The target is a putative acetyltransferase from Pseudomonadota.

Target sequence: MTAPGIGHWVETNPSDFDDWDALLQLLGDCFAGMEGRIDPPSSLNHLTAADLARKSETGDLFLMRITGRPVACAFGLATPACYHVGKLAVAAPQRGQGMAREILDAAARAAGSHGLTCLEVQTRVELRENHRLFRRLGFSLVAGTSHAGHSRARSLTFRRAL

Starting minibinder: MTIKIRLPGMSREEAKERIYEILLERILSSPGPSRFEVVNTNRLPPDDPDYDPADPDNGDYTLELRED

Backbone model:
Amino acid sequence: MTAPGIGHWVETNPSDFDDWDALLQLLGDCFAGMEGRIDPPSSLNHLTAADLARKSETGDLFLMRITGRPVACAFGLATPACYHVGKLAVAAPQRGQGMAREILDAAARAAGSHGLTCLEVQTRVELRENHRLFRRLGFSLVAGTSHAGHSRARSLTFRRAL
Amino acid sequence: MTIKIRLPGMSREEAKERIYEILLERILSSPGPSRFEVVNTNRLPPDDPDYDPADPDNGDYTLELRED
């Protein structure tokens, strides 16, 4: 019998993970709901499994798996100013179980290992549910970035001090 | 440039919400990229003569922003 609702933990840079196509599928499924809600459209449509593998080599991969299959992930990258967390995704059936918080706590530990004192994430101005999520997770709005063809900000940066 | 805004009569949670609204409005109104740093969100310090340790909100918040 399967144990109910337990056993999730964050793996940081797991050496035994090589199923980049499954990870790409997770990201595609999680971000499919953004189509038509954001302007300009997401560049995720051009992302490949090879891009993900390369990103894990230049930064950190945070991964949660159930029976070997990815159910949540994020990619971390140390920059001189702050530790950046991108492509944060939790599969729809697993949402509401604290996985985003667990991943960001792992990212905070990785940021500390790099000597950094803050996390930053970005999300689109239209995706208000993400603004609320990051604020509940201790992030504060700090910046906006415009995109080509737009005079107003289309992306927001949220920061959490460590 | 430093901007100071008073948040009169607010609880901690109300102040957090108001700060987010203020920053969002400023960012969305800007003609291009913008970045802010929350320099300070103060309440009365414990050594202030008006400080009341029994008051869960201890005076008004003041938001101090630095715009890059």

Every structure and every effect on binding described here is a computational prediction, not a measurement.

The first trial is p.Tyr20Trp/p.Phe36Ile. In the binder's first helix, Tyr20 hydrogen-bonds to target His131 and lies against Arg135, Leu141 and Phe158, while Phe36, on the binder's second strand, pairs its backbone with target Val142. Predicted affinity falls sharply. No reliable complex emerges, so the contacts cannot tell us which mutation is responsible.

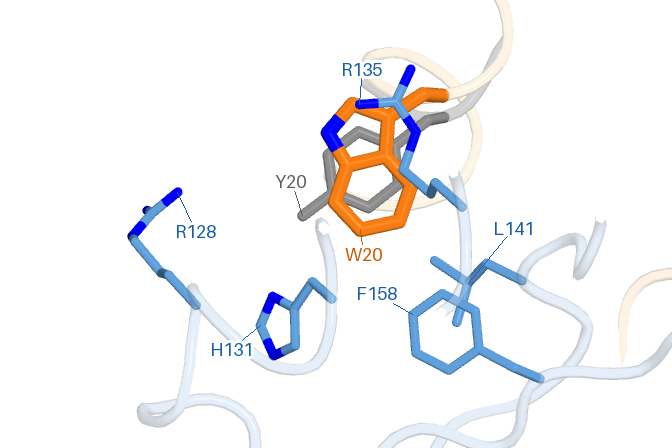
Position 20 in p.Tyr20Trp near target His131, Arg135 and Leu141, with the old side chain gray, the new one orange and target residues blue. Here and below, any dashes link polar atoms that lie close in one sampled model; the discussion ignores those that don't recur across predictions.

Trial 2 makes p.Ile27Val/p.Ser30Ala/p.Phe36Val/p.Asp60Gly in the starting design. Helical Ile27 rests on target Leu141, Ala143, Gly144 and Leu156, loop residue Ser30 grazes target Arg152, Phe36 pairs as before, and Asp60 has no lasting contact. This design comes out ahead in the prediction and becomes the parent. Val36 keeps the pairing and adds packing on target Leu141 and Val142, Ala30 makes a backbone hydrogen bond to Arg152, and Val27 touches only lightly. Smaller side chains may sit better against the target's strand, though no mutation is isolated.

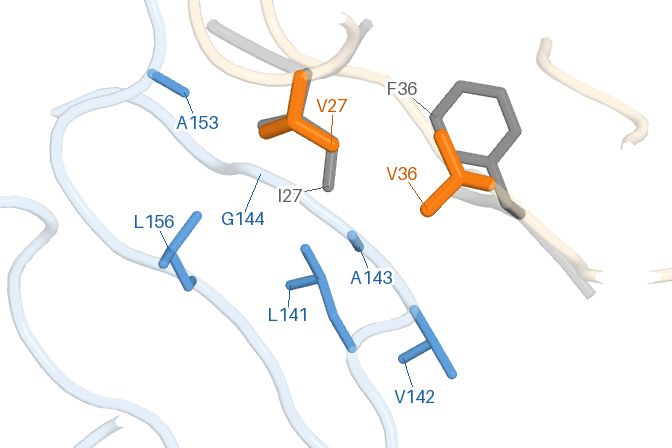
The p.Ile27Val and p.Phe36Val sites beside target Leu141 to Gly144 and Leu156.

Next comes p.Leu23Asn/p.Pro31Ala/p.Arg35Gln. Helical Leu23 brushes target Leu141, loop residue Pro31 brushes target Ser151 and Arg152, and Arg35 on the strand sits near the like-charged target Arg159. The variant is predicted to bind much more weakly. The new side chains contribute little, and the binder's backbone bonds to target Arg152 disappear. Losing proline may loosen the loop, and asparagine is a poor neighbor for leucine.

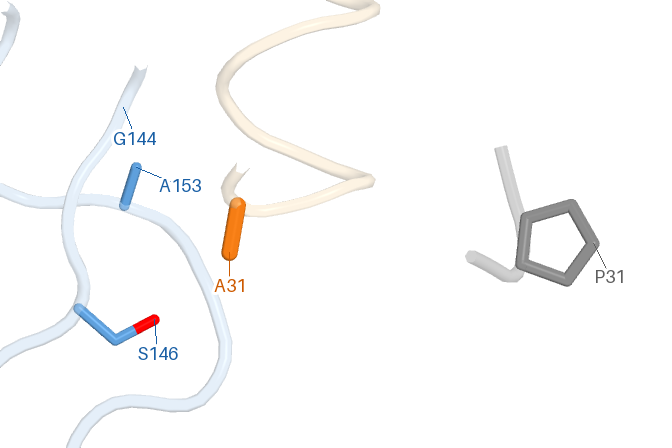
The p.Pro31Ala site near target Gly144, Ser146 and Ala153, with the old binder superposed on the new pose.

In p.Tyr20Phe/p.Val27Phe/p.Val36Gly, the residues replaced are the tyrosine bonded to target His131 and the two valines facing target Leu141. Predicted affinity drops steeply. Phe20 cannot make the hydrogen bond, Gly36 no longer pairs with target Val142, and although Phe27 packs broadly, binder Leu24 leaves target Leu141 and Leu156. The ring at 27 may prop the helix away while glycine weakens the strand.

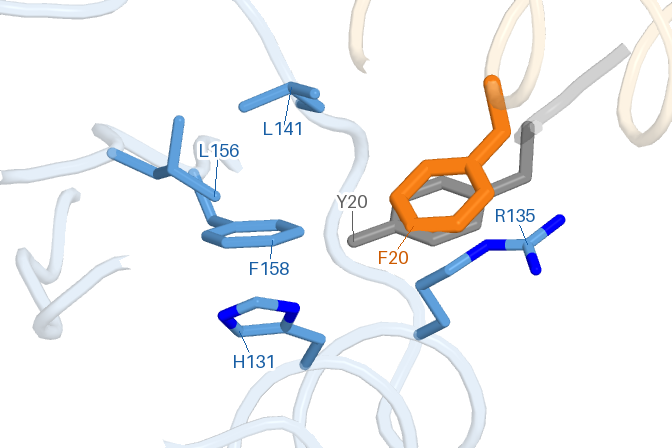
The p.Tyr20Phe site among target His131, Arg135, Leu141 and Phe158.

Trial 5, p.Leu24Met/p.Val27Gln, replaces the helical leucine lying on target Leu141 and Leu156 and the valine lightly touching the same patch. It comes out behind in the prediction. The binder shifts: Met24 reaches target Val125 and His131, Gln27 meets Gly144 and Ala153, and the strand pairing slides by two residues. Polar glutamine on this largely nonpolar surface is a plausible cost.

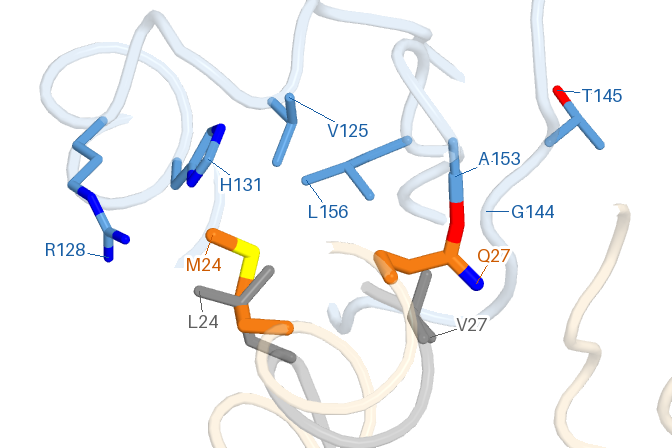
The p.Leu24Met and p.Val27Gln sites with target Val125, His131, Gly144 and Ala153.

With p.Tyr20Trp/p.Glu21Tyr, the binder gives up the tyrosine at target His131 and the adjacent glutamate, which forms a salt bridge with target Arg128. Predicted binding weakens. Trp20 still contacts target His131, Arg135 and Phe158 but loses the hydrogen bond and the packing on Leu141, and Tyr21 only skims Arg135. The indole probably fits this site less well.

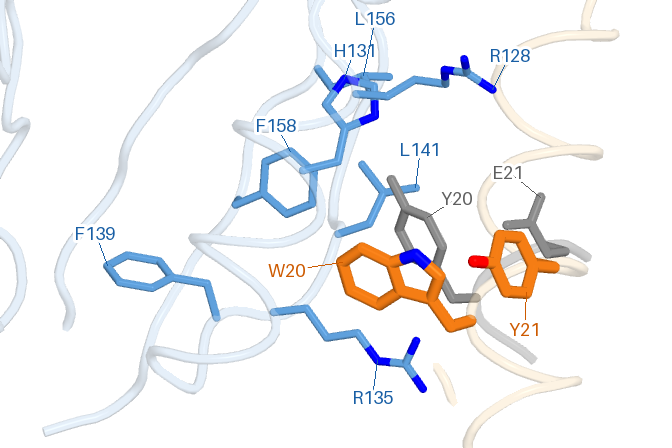
The p.Tyr20Trp and p.Glu21Tyr sites facing target Arg128, His131 and Arg135.

Trial 7, p.Glu21Tyr/p.Arg35Gln, removes that same salt bridge along with the arginine near target Arg159. Predicted affinity is essentially unchanged, and the parent stays. Tyr21 finds no stable partner, Gln35 grazes target Val142 and Ala143, and binder Tyr20 loses its bond to His131. Unless the effects cancel, these two mutations are tolerated, which points to their companions as the trouble in trials 3 and 6.

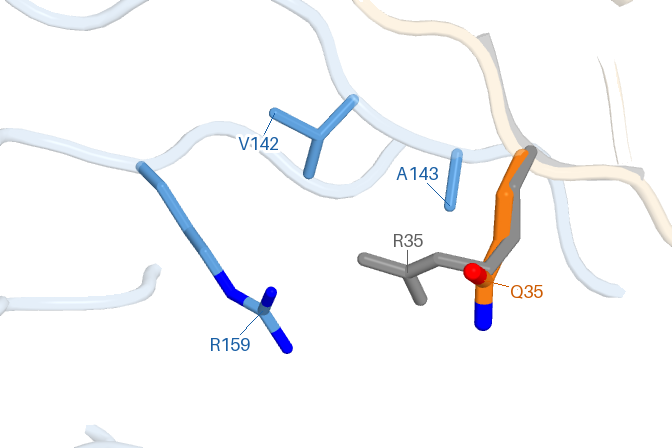
The p.Arg35Gln site near target Val142, Ala143 and Arg159.

The strand is the setting for p.Ser34Ala/p.Val36Tyr/p.Thr41Gly. Ser34 pairs with target Gly144, Val36 pairs with and packs against target Val142, and Thr41 has no regular partner. The result is predicted to bind more weakly. Both backbone pairings survive, but Tyr36 does not reproduce valine's packing on target Leu141 and Val142. Glycine at 41 may also destabilize the binder's sheet.

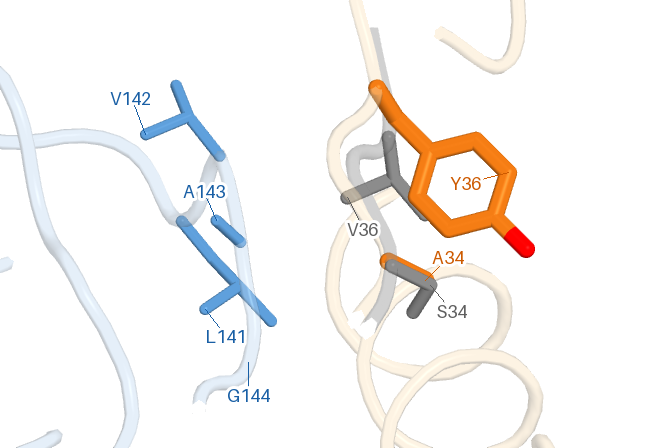
The p.Ser34Ala and p.Val36Tyr sites along target Leu141 to Gly144.

Trial 9 is p.Leu23Ile/p.Leu24Met, where Leu23 just reaches target Leu141 and Leu24 covers Leu141 and Leu156. Predicted affinity rises, making this the new parent. The binder moves, with Ile23 settling on target Leu141 and Met24 spanning Val125, His131 and Leu156. Binder Tyr20 gains a hydrogen bond to target Arg128, and binder Val27 packs against Gly144 and Arg154. The strand slides too, so binder residues 34, 36 and 38 pair with target Ser146, Gly144 and Val142. A similar slide accompanied Met24 in trial 5, suggesting that its long, flexible chain favors this register.

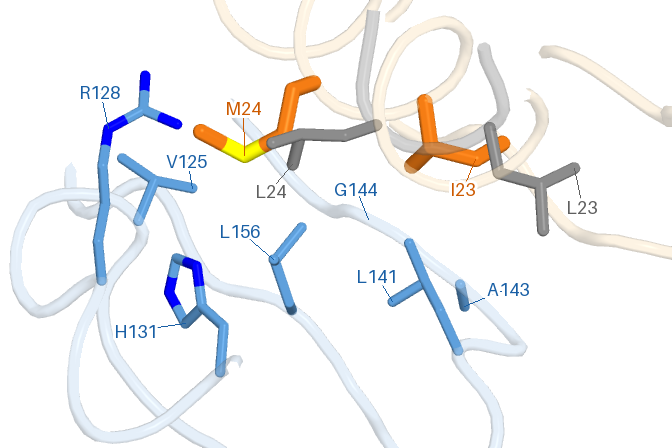
The p.Leu23Ile and p.Leu24Met sites against target Val125, His131, Leu141 and Leu156.

On this parent comes p.Met24Leu/p.Val27Leu/p.Val36Tyr/p.Pro56Asp. Met24 contacts target Val125, His131 and Leu156, Val27 contacts Gly144 and Arg154, Val36 pairs with Gly144, and loop residue Pro56 has no steady contact. The variant lands far behind in the prediction. Leu24 and Leu27 lie on target Leu141, Tyr36 pairs with Val142, and binder Tyr20 loses Arg128. The earlier register has returned, which fits a role for methionine but cannot apportion the loss among the mutations.

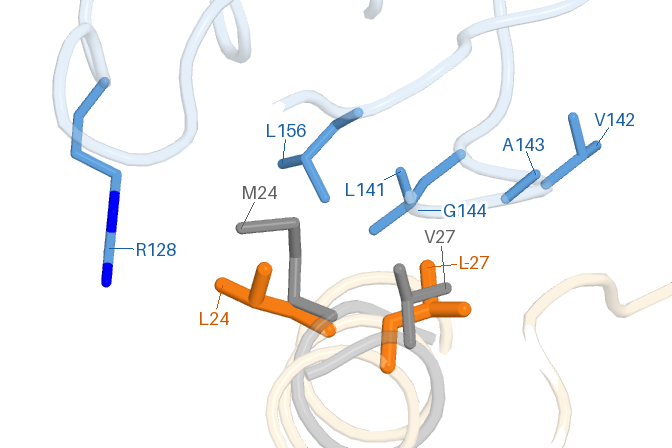
The p.Met24Leu and p.Val27Leu sites near target Leu141, Gly144 and Leu156, with the old binder superposed on the new pose.

In p.Glu37Tyr/p.Val38Pro, the outgoing glutamate skims target Val142 and Ala143, and the valine both pairs with and packs on Val142. Predicted affinity falls. Tyr37 gains contact with target Ala143 and Pro38 still touches Val142, but the pairing there is gone. Proline has no amide hydrogen to donate, which likely explains the loss.

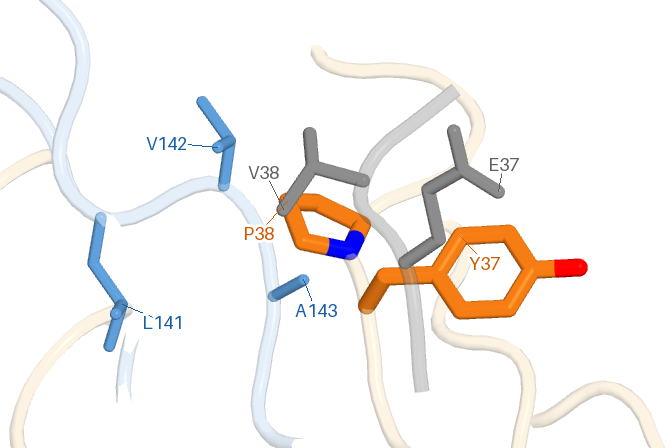
The p.Glu37Tyr and p.Val38Pro sites beside target Leu141, Val142 and Ala143.

Trial 12, p.Glu17Arg/p.Glu37Ala, alters a helical glutamate salt-bridged to target Arg135 and the lightly engaged one on the strand. The prediction puts it about level with the parent, which is retained. Arg17 makes no persistent contact, and Ala37 grazes the same residues as before. The salt bridge appears dispensable, perhaps because it is exposed to solvent.

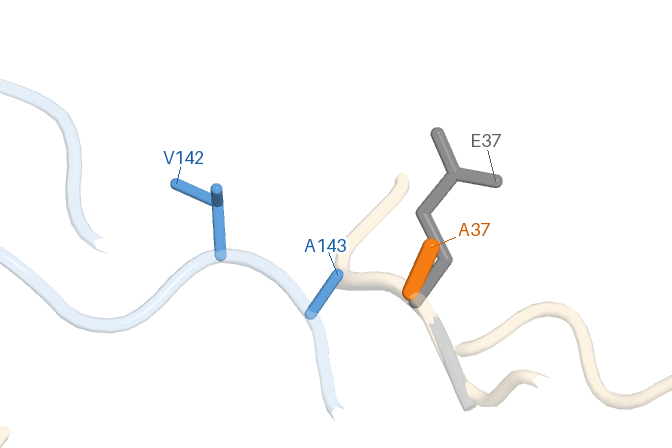
The p.Glu37Ala site next to target Val142 and Ala143.

For p.Tyr20Asp/p.Ile23Val, recall that Tyr20 now hydrogen-bonds to target Arg128 and His131 and packs on Leu141 and Leu156, while Ile23 rests on Leu141. Weaker binding is predicted. Val23 keeps its contact, and Asp20 forms a salt bridge with target Arg135, which binder Glu17 relinquishes. A charge pair probably cannot replace the ring's packing and hydrogen bonds.

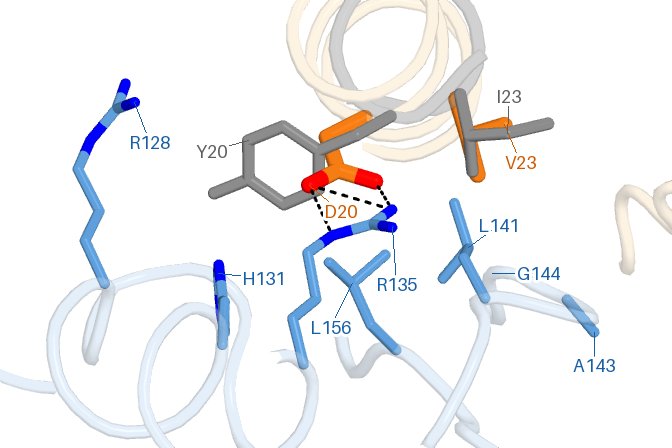
The p.Tyr20Asp and p.Ile23Val sites with target Arg128, His131, Arg135 and Leu141.

Trial 14 combines p.Glu17Lys/p.Val27Leu/p.Val36Met/p.Glu37Lys. Glu17 bridges to target Arg135, both valines pack on Gly144, Val27 also holds Arg154, and Glu37 is marginal. It comes out behind the parent in the prediction. Leu27 trades target Arg154 for Thr145 and Ser146, Met36 keeps its pairing without the packing, and the lysines add no contacts. Since positions 17 and 37 tolerated change in trial 12, the longer chains at 27 and 36 are the likelier cause.

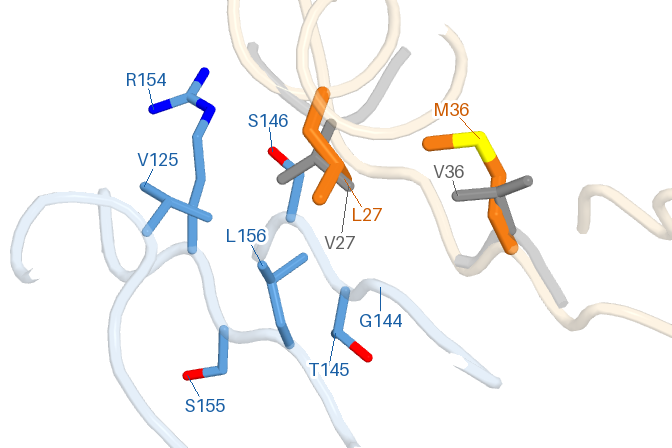
The p.Val27Leu and p.Val36Met sites near target Gly144, Thr145, Ser146 and Arg154.

Then p.Tyr20Lys/p.Met24Gln/p.Val27Trp/p.Pro33Thr replaces the three helical residues covering target His131, Leu156 and Arg154, plus a loop proline whose backbone bonds to target Ser146. Predicted affinity plunges. No dependable pose remains to inspect, but lysine near the target's arginines, polar glutamine and bulky tryptophan could each disrupt this face.

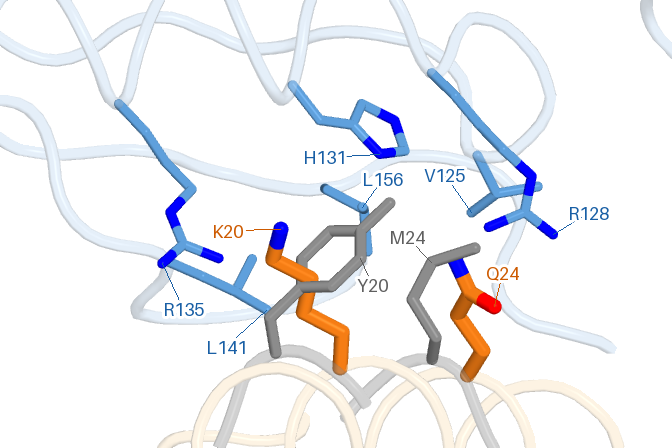
The p.Tyr20Lys and p.Met24Gln sites with target Val125, Arg128, His131 and Arg135.

Trial 16 is p.Ile19Thr/p.Ile23Val/p.Asn42Lys. Ile23 lies on target Leu141, whereas helical Ile19 and strand residue Asn42 have no consistent contact. This design is predicted to bind more tightly, and the mutations are kept. Val23 preserves the packing, Thr19 just reaches target Leu141, and Lys42 stays unengaged, so the contacts do not explain the gain. Valine's presence here does suggest that Asp20 was the liability in trial 13.

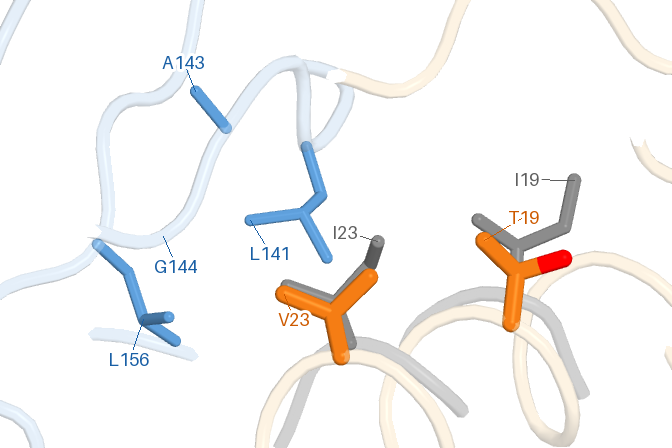
The p.Ile19Thr and p.Ile23Val sites near target Leu141, Ala143 and Leu156.

That design is the best overall, carrying the mutations of trials 2, 9 and 16. It has a confidently modelled interface and is predicted to bind far more tightly than the start.

Final minibinder: MTIKIRLPGMSREEAKERTYEIVMERVLSAPGPSRVEVVNTKRLPPDDPDYDPADPDNGGYTLELRED

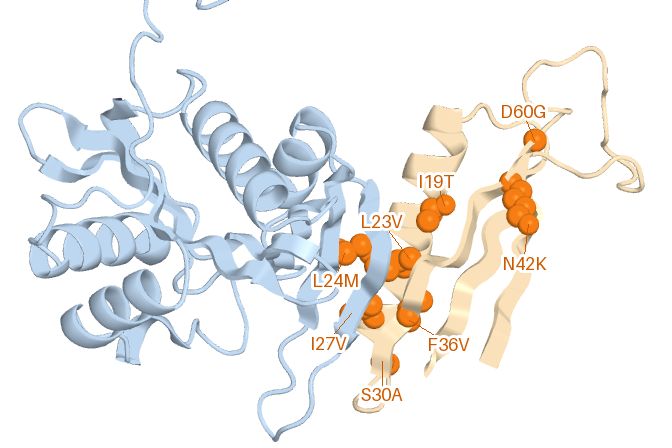
The final complex, with the target pale blue, the binder pale orange and side chains that differ from the start as orange spheres.

The predictions favor a helix laid over the target's hydrophobic patch and a strand paired alongside it. On the binder's helix, they favor tyrosine at 20, packing while hydrogen-bonding to target Arg128 and His131; a small branched residue at 23 on Leu141; methionine at 24 reaching Val125, His131 and Leu156; and compact valine at 27 against Gly144 and Arg154. Binder positions 34, 36 and 38 supply backbone bonds to target Ser146, Gly144 and Val142, with valine preferred at 36 and 38. The binder's charges at 17, 21, 35 and 37 seem to matter less. Although the mutations came in groups, the predictions argue against replacing Tyr20, putting larger or polar side chains at 27, disturbing the loop prolines at 31 and 33, or introducing glycine or proline into the pairing strand.